Design review of a minibinder against an ATP-binding cassette domain-containing protein

Target sequence: MSAAFAPGALTAVTGPSGSGKSTLLYVLGLLVRPTAGDVLWDGVPTQGLTDLERSRIRARDIGFVFQDALLDPARSILENVCDAGLFAGMDRAVQVERAQVLLGRFGVEHRASHRPGEISGGQAQRVALCRALLTSPRVVLGDEPTGNLDAESARVVWDALRDHARTGATVVVATHDERLADTADHRLVLP

Starting binder sequence: MSEEALRIEKEALDELQEGTLEYFNIVLGLSPSDKDDLSLKARHDAILYYMRFRRFFLLTGERHGYSKEEIKKIVDEFDKKAAEVLKK

Here is the predicted structure of the unmutated complex.
């Protein structure tokens, strides 16, 4: 199939379990190569990129928010968020300043020195959101990012993703939540 | 699920597994003094691939012919390596 994901918009990807939503996100996120066809970034094919080039694009241009928060349990909350900036080549002082602003925005700044095992799952997901947004990425991919959250936390995460799209970024979210999907700018239904 | 969809899914699963092992080997081969940006990036990619492979395999493995016992055994092996990676 062919699909385009517009800058400035949040697109919800929906469909039955096993319809390929996660595989699509892994392909869009340059984690796996498409079996056939290509992913185009600003109209430029990605199929010829080396693993190193793909890793650099992931670090600089893509934010990921997964159903699990994927925080490194050996590092503090602040360190987990700042690592996105380190991988993107940001100056350290800028990493810390931006991380503190994001943690404050999502109400988890008081946990900055804690480790992932010392915070709730909802707080961990907000931290993962801060990490994903640190580099102001051009693309954000969510794979069931609200699937383990209560309604209030799910709204916080969803609204943050929509707000990021409004800055001009391309945001693509795979979700089973039809109510949240109804609030997306676009919907892609997988068969 | 169509035969093409199953094939695409299996190829994604295999690629996640291969990527996970590749990054595990890179990180586990680093000396304790390797704390530069490239070493931290390899660790990050190892964790990213591992967590994606682990979840995807748990969700899809039976569909691709793995028994529950085989899935548990493979996940346990990867979990052990991931624990070593996290200590680096």
């Amino acid at each position: 199939m062919s699909a385009a994901f517009a800058p400035g918009a949040l697109t919800a990807v929906t469909g039955p379990s096993g319809s390929g939503k996660s595989t699509l996100l892994y392909v869009l996120g340059l984690l796996v190569r498409p079996t056939a066809g290509d992913v185009l970034w600003d109209g430029v094919p990605t199929q010829g990129l080396t693993d190193l080039e793909r890793s650099r694009i992931r670090a600089r241009d893509i934010g990921f928010v997964f159903q699990d928060a994927l925080l490194d349990p050996a590092r503090s909350i602040l360190e987990n968020v700042c690592d996105a900036g380190l991988f993107a080549g940001m100056d350290r002082a800028v990493q810390v300043e931006r991380a503190q602003v994001l943690l404050g925005r999502f109400g988890v700044e008081h946990r900055a020195s804690h480790r992932p095992g010392e915070i709730s799952g909802g707080q961990a997901q907000r931290v993962a959101l801060c990490r994903a947004l640190l580099t102001s990425p051009r693309v954000v991919l969510g794979d069931e990012p609200t699937g383990n959250l209560d309604a209030e936390s799910a709204r916080v995460v969803w609204d943050a993703l929509r707000d990021h799209a409004r800055t001009g970024a391309t945001v693509v979210v795979a979700t089973h939540d039809e109510r949240l999907a109804d609030t997306a700018d676009h919907r892609l239904v997988l068969p | 699920m169509s035969e093409e969809a199953l094939r695409i899914e299996k190829e994604a699963l295999d690629e996640l597994q291969e990527g996970t092992l590749e990054y595990f080997n890179i990180v586990l081969g680093l000396s304790p003094s390797d704390k530069d940006d490239l070493s931290l990036k390899a660790r990050h990619d190892a964790i990213l691939y591992y967590m994606r492979f682990r979840r995807f395999f748990l969700l899809t493995g039976e569909r691709h012919g793995y028994s529950k016992e085989e899935i548990k055994k493979i996940v346990d092996e990867f979990d052990k390596k991931a624990a070593e990676v996290l200590k680096k």

The site on the target combined a hydrophobic patch (Y26, L31, V32, F64 and F66), a largely polar helix (D51 to R60) and a nonpolar edge at L86 and F87. The 88-residue binder met it mainly with its first two helices. All structures and outcomes here were computed, and none was checked by experiment. Each mutant was compared with the parent, meaning the best design at that point, and changes always refer to binder residues.

The L86R mutant was predicted to perform worse against the target than the parent. The binder's L86, in helix 3, had only grazed target D72 and A74. The mutant could not be placed reliably, and such marginal contacts did not explain the loss.

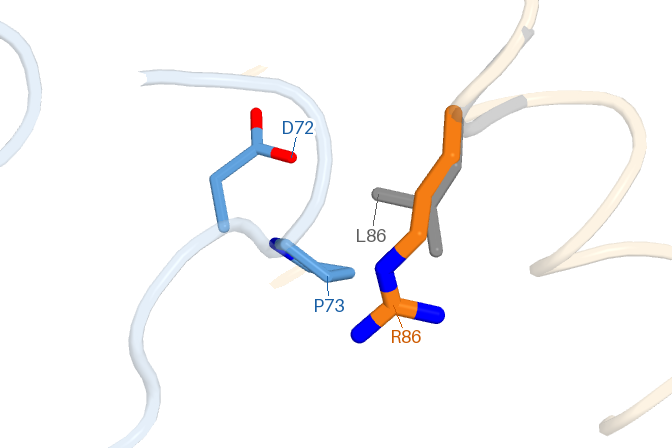
L86R laid onto the parent's pose near target D72 and P73, with the old side chain gray, the new one orange and target residues blue. The close-ups each come from a single predicted structure, whose polar contacts are dashed; the description keeps to bonds found in a majority of the models.

The model indicated that I8V/R55H left the interface about as strong as before, and the parent was kept. In helix 2, R55 had hydrogen-bonded to target Q67, whereas histidine only brushed target Y26. Position 8 in helix 1 stayed in light contact with target T35. The bond to Q67 seemed dispensable in this parent.

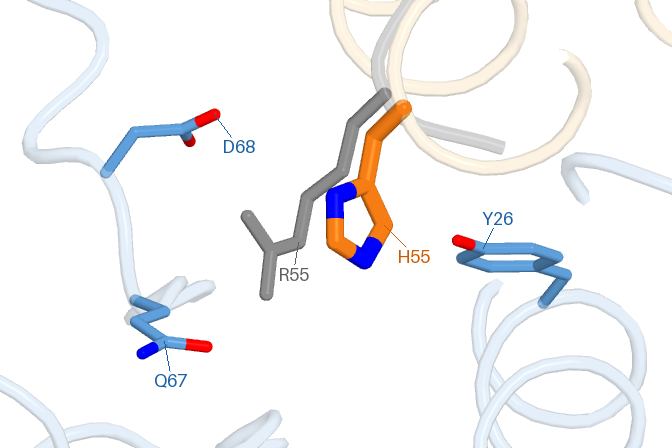
R55H with target Y26, Q67 and D68.

With L16F/I47V, predicted binding was far worse. L16 in helix 1 had rested against target Y26 and V32, while I47 in helix 2 had no consistent partner. No reliable pose emerged. Crowding by the larger phenylalanine was a plausible cause, but the two changes were not separated.

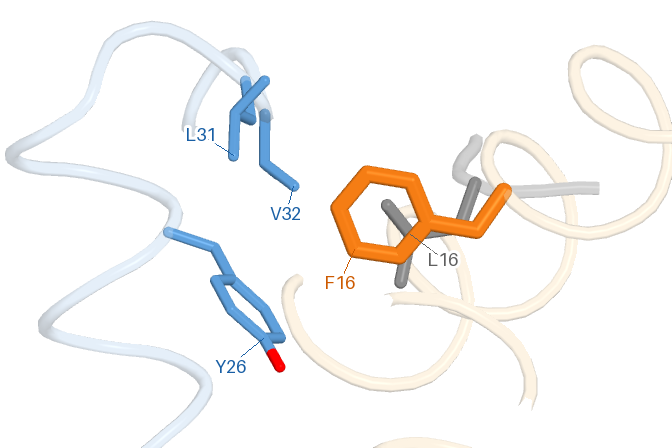
L16F with target Y26, L31 and V32.

Benchmarked against the parent, A12L ranked far lower for predicted binding. The alanine in helix 1 had sat against target V32, and with leucine the model could not settle on a complex. There was probably room for little more than a methyl group.

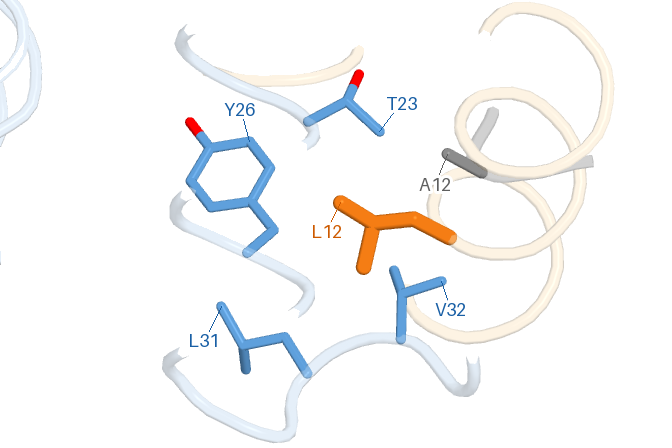
A12L with target T23, Y26, L31 and V32.

D45N amounted to a large loss for modelled binding. D45 in helix 2 had made a hydrogen bond to target S55 and a salt bridge with target R58, and the mutant had no dependable placement. Asparagine is similar in size and can still hydrogen-bond, so the negative charge was likely what mattered.

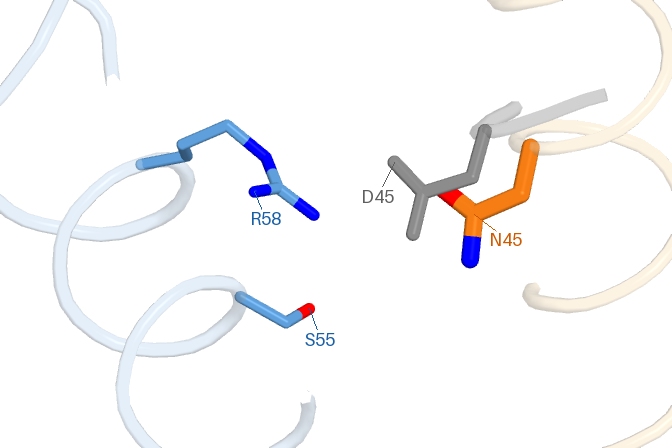
D45N with target S55 and R58.

Next came E11P/R43K, which badly hurt predicted binding. E11 in helix 1 had touched target T35, and R43 in helix 2 had paired with target D72. The mutant's pose was uncertain. Proline may have disrupted the helix, though a cost from the shorter lysine could not be excluded.

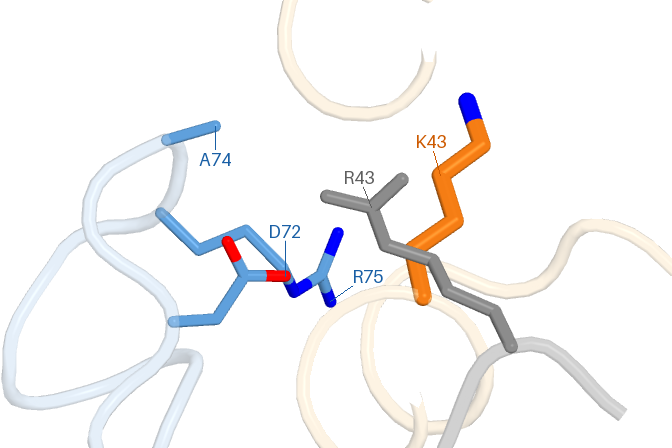
R43K laid onto the parent's pose near target D72, A74 and R75.

Against the target, K41L was predicted to perform far better than the parent. The lysine in helix 2 had lain against target S55 and F87, while leucine lay against S55 and R56. Removing a positive charge beside this arginine-rich helix probably let the binder seat better. Binder Y23 gained a hydrogen bond to target S55, binder D37 a salt bridge with target R60, and binder L38 contact with target L52. Binder R43 lost its bridge to target D72, and binder R55 its packing against target Q67. This mutant became the parent.

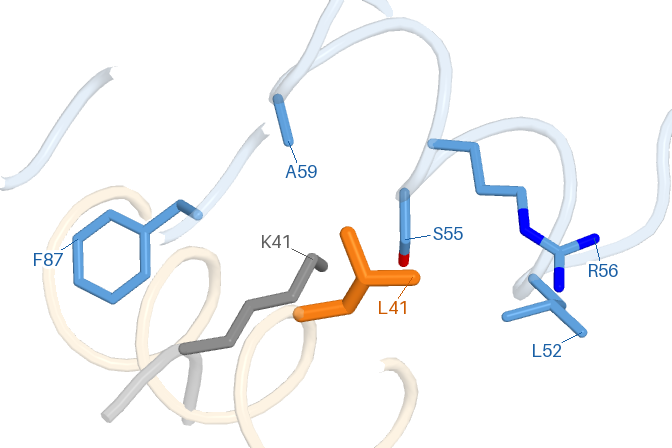
K41L with target L52, S55, R56, A59 and F87.

According to the model, I8M/A12K greatly weakened the interface. In helix 1, I8 had contacted target T35 and A12 target V32, and the mutant gave no trustworthy pose. As with A12L, the result suggested tight space at position 12, although methionine may have contributed.

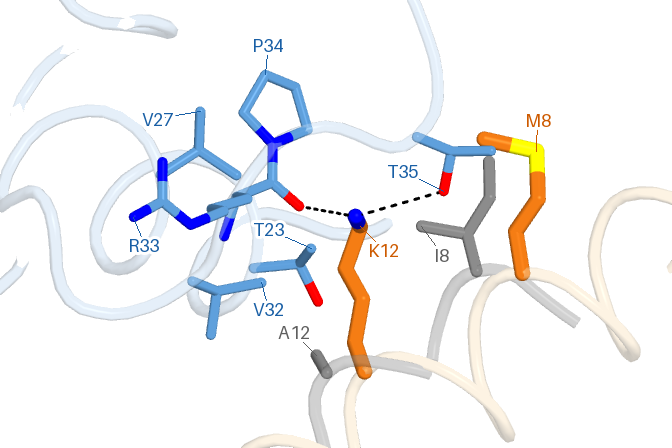
I8M/A12K with target T23, V27, V32, R33, P34 and T35.

The L48D mutant was expected to bind far worse. L48 in helix 2 had nestled among target L31, F64 and F66, whereas aspartate only skimmed target L31 and R58. Putting a charge into that hydrophobic patch was probably costly. New contacts elsewhere, including a salt bridge from binder R55 to target D143, did not compensate.

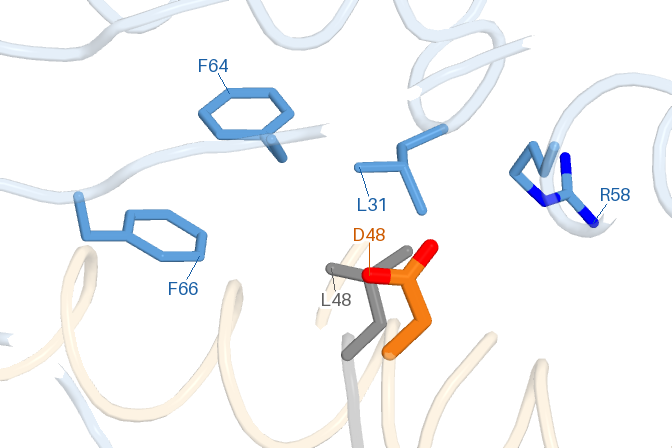
L48D with target L31, R58, F64 and F66.

Compared with the parent, L41R ranked lower for computed binding. Arginine kept leucine's contact with target R56 but brought like charges together, and the bonds from binder Y23 to target S55 and binder D37 to target R60 disappeared. Both lysine and arginine thus trailed leucine, consistent with repulsion at this spot.

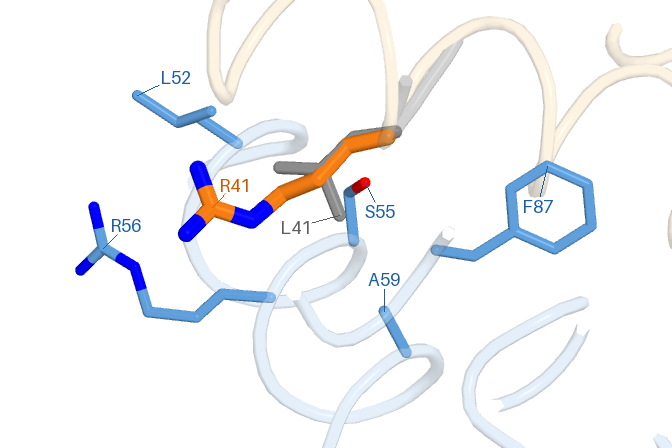
L41R with target L52, S55, R56, A59 and F87.

M1I/E15M came out as a large loss for predicted binding. In helix 1, methionine preserved E15's contact with target V32 but could not replace its hydrogen bond to the backbone of target R33. Isoleucine at the binder's N terminus made fuller contact with target G18, while binder I8 lost its packing against target T35. The missing hydrogen bond was a likely cause, but neither change was tried alone.

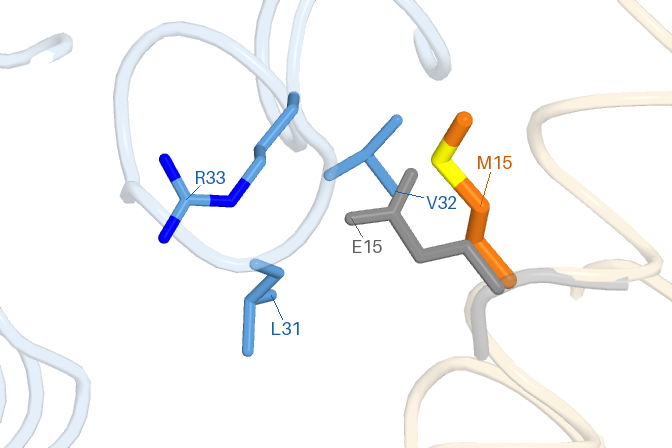
E15M with target L31, V32 and R33.

Then came I8V alone, which made little difference to predicted binding and was not kept. Valine met target T35 as isoleucine had, so the extra carbon appeared unnecessary.

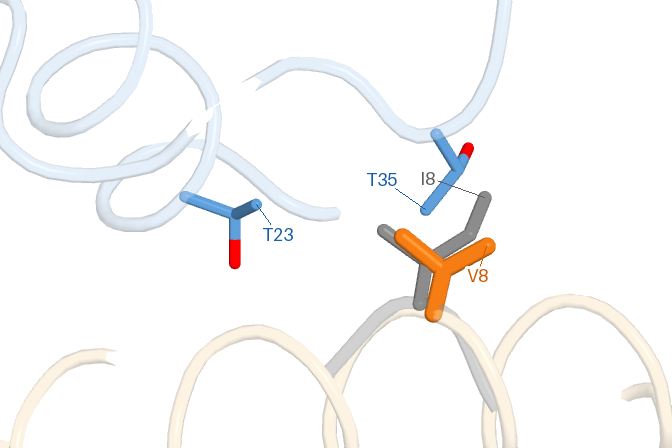
I8V with target T23 and T35.

The L38G mutant performed on par with the parent in the prediction and was not carried forward. Glycine gave up this helix 2 position's contact with target L52, which suggested that the contact contributed little.

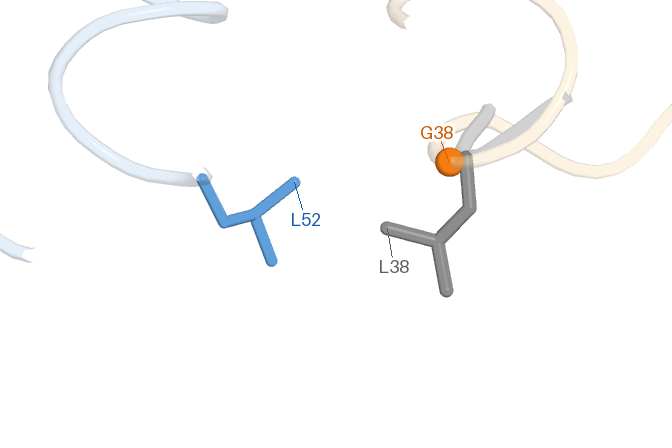
L38G with target L52.

In the model, E22K/D37E strengthened the interface. E22 in helix 1 had sat near the like-charged target D51, and lysine turned that into a salt bridge. In helix 2, D37 had paired only with target R60, while the longer glutamate reached both R56 and R60. Binder I8 lost its packing against target T35. Better charge matching probably explained the gain, though neither change could be credited alone. Both entered the parent.

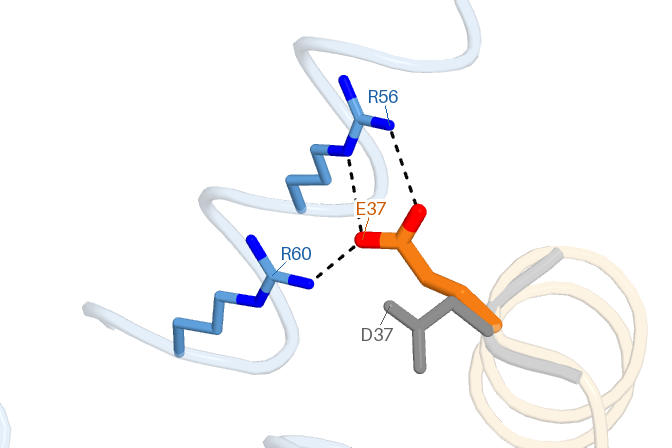
D37E with target R56 and R60.

With R52A, the binder was predicted to bind better. Alanine in helix 2 kept the arginine's contacts with target Y26 and F66, and binder M1, L40 and M51 gained contacts with target G18, F87 and F66, respectively. Removing a long, charged side chain may have let the helix settle against the aromatic patch. This mutant became the parent.

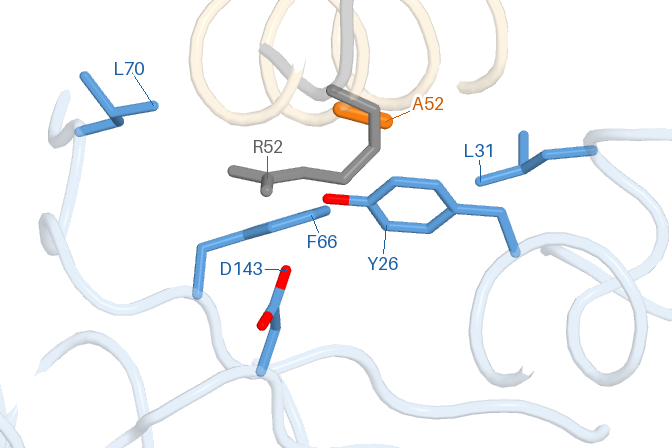
R52A with target Y26, L31, F66, L70 and D143.

Set beside the parent, L38E ranked about equally for predicted binding and was not adopted. Glutamate still leaned on target L52, and binder E37 added packing against target R56. As with glycine, position 38 appeared tolerant.

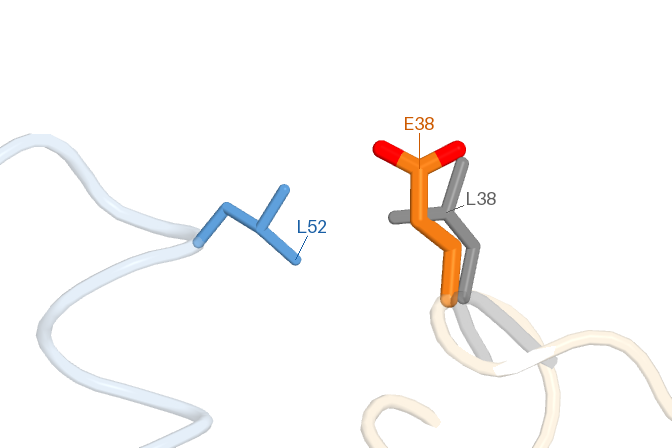
L38E with target L52.

L40R was essentially neutral for modelled binding, and the parent stayed. Leucine in helix 2 had contacted target L86 and F87. Arginine gave up F87 but stayed against target L86 and hydrogen-bonded to its backbone, perhaps an even trade.

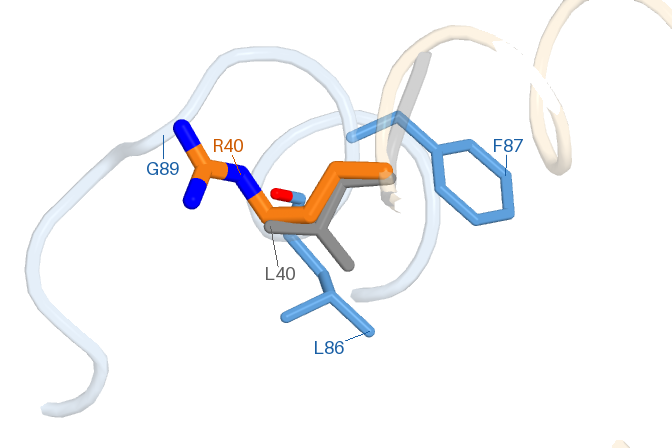
L40R with target L86, F87 and G89.

The best design overall carried E22K/D37E/L41 in place of the starting E22, D37 and K41, together with R52A. It ranked far above the start for predicted binding, and its interface was modelled with confidence.

Final binder sequence: MSEEALRIEKEALDELQEGTLKYFNIVLGLSPSDKDELSLLARHDAILYYMAFRRFFLLTGERHGYSKEEIKKIVDEFDKKAAEVLKK

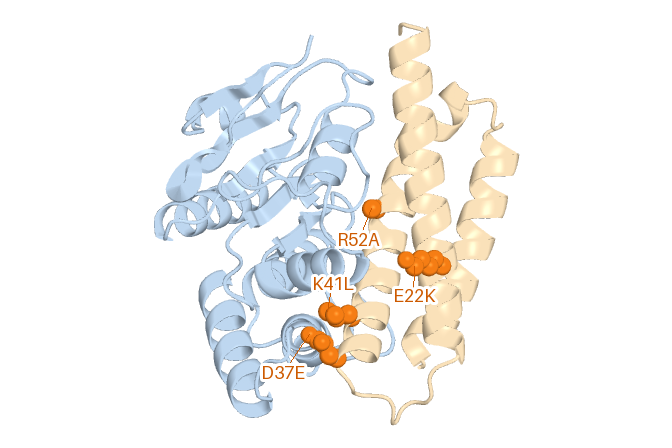
The final complex, with the target pale blue, the binder pale orange and the side chains changed by E22K/D37E/K41L/R52A as orange spheres.

For this target, the predictions favored a binder anchored through helix 2, with hydrophobic L48 on target L31, F64 and F66, acidic D45 at target S55 and R58, uncharged L41 beside target R56, and small A52 against target Y26 and F66. On helix 1 they favored a small residue at position 12, facing target V32. With evidence only from paired changes, they also favored keeping binder E15 and L16, and placing K22 opposite target D51 and E37 opposite target R56 and R60.

The model tolerated valine at binder position 8, glycine or glutamate at 38, and arginine at 40. It disfavored bulk at 12, positive charge at 41, loss of charge at 45, aspartate at 48, arginine at 86 and, less certainly, proline within helix 1.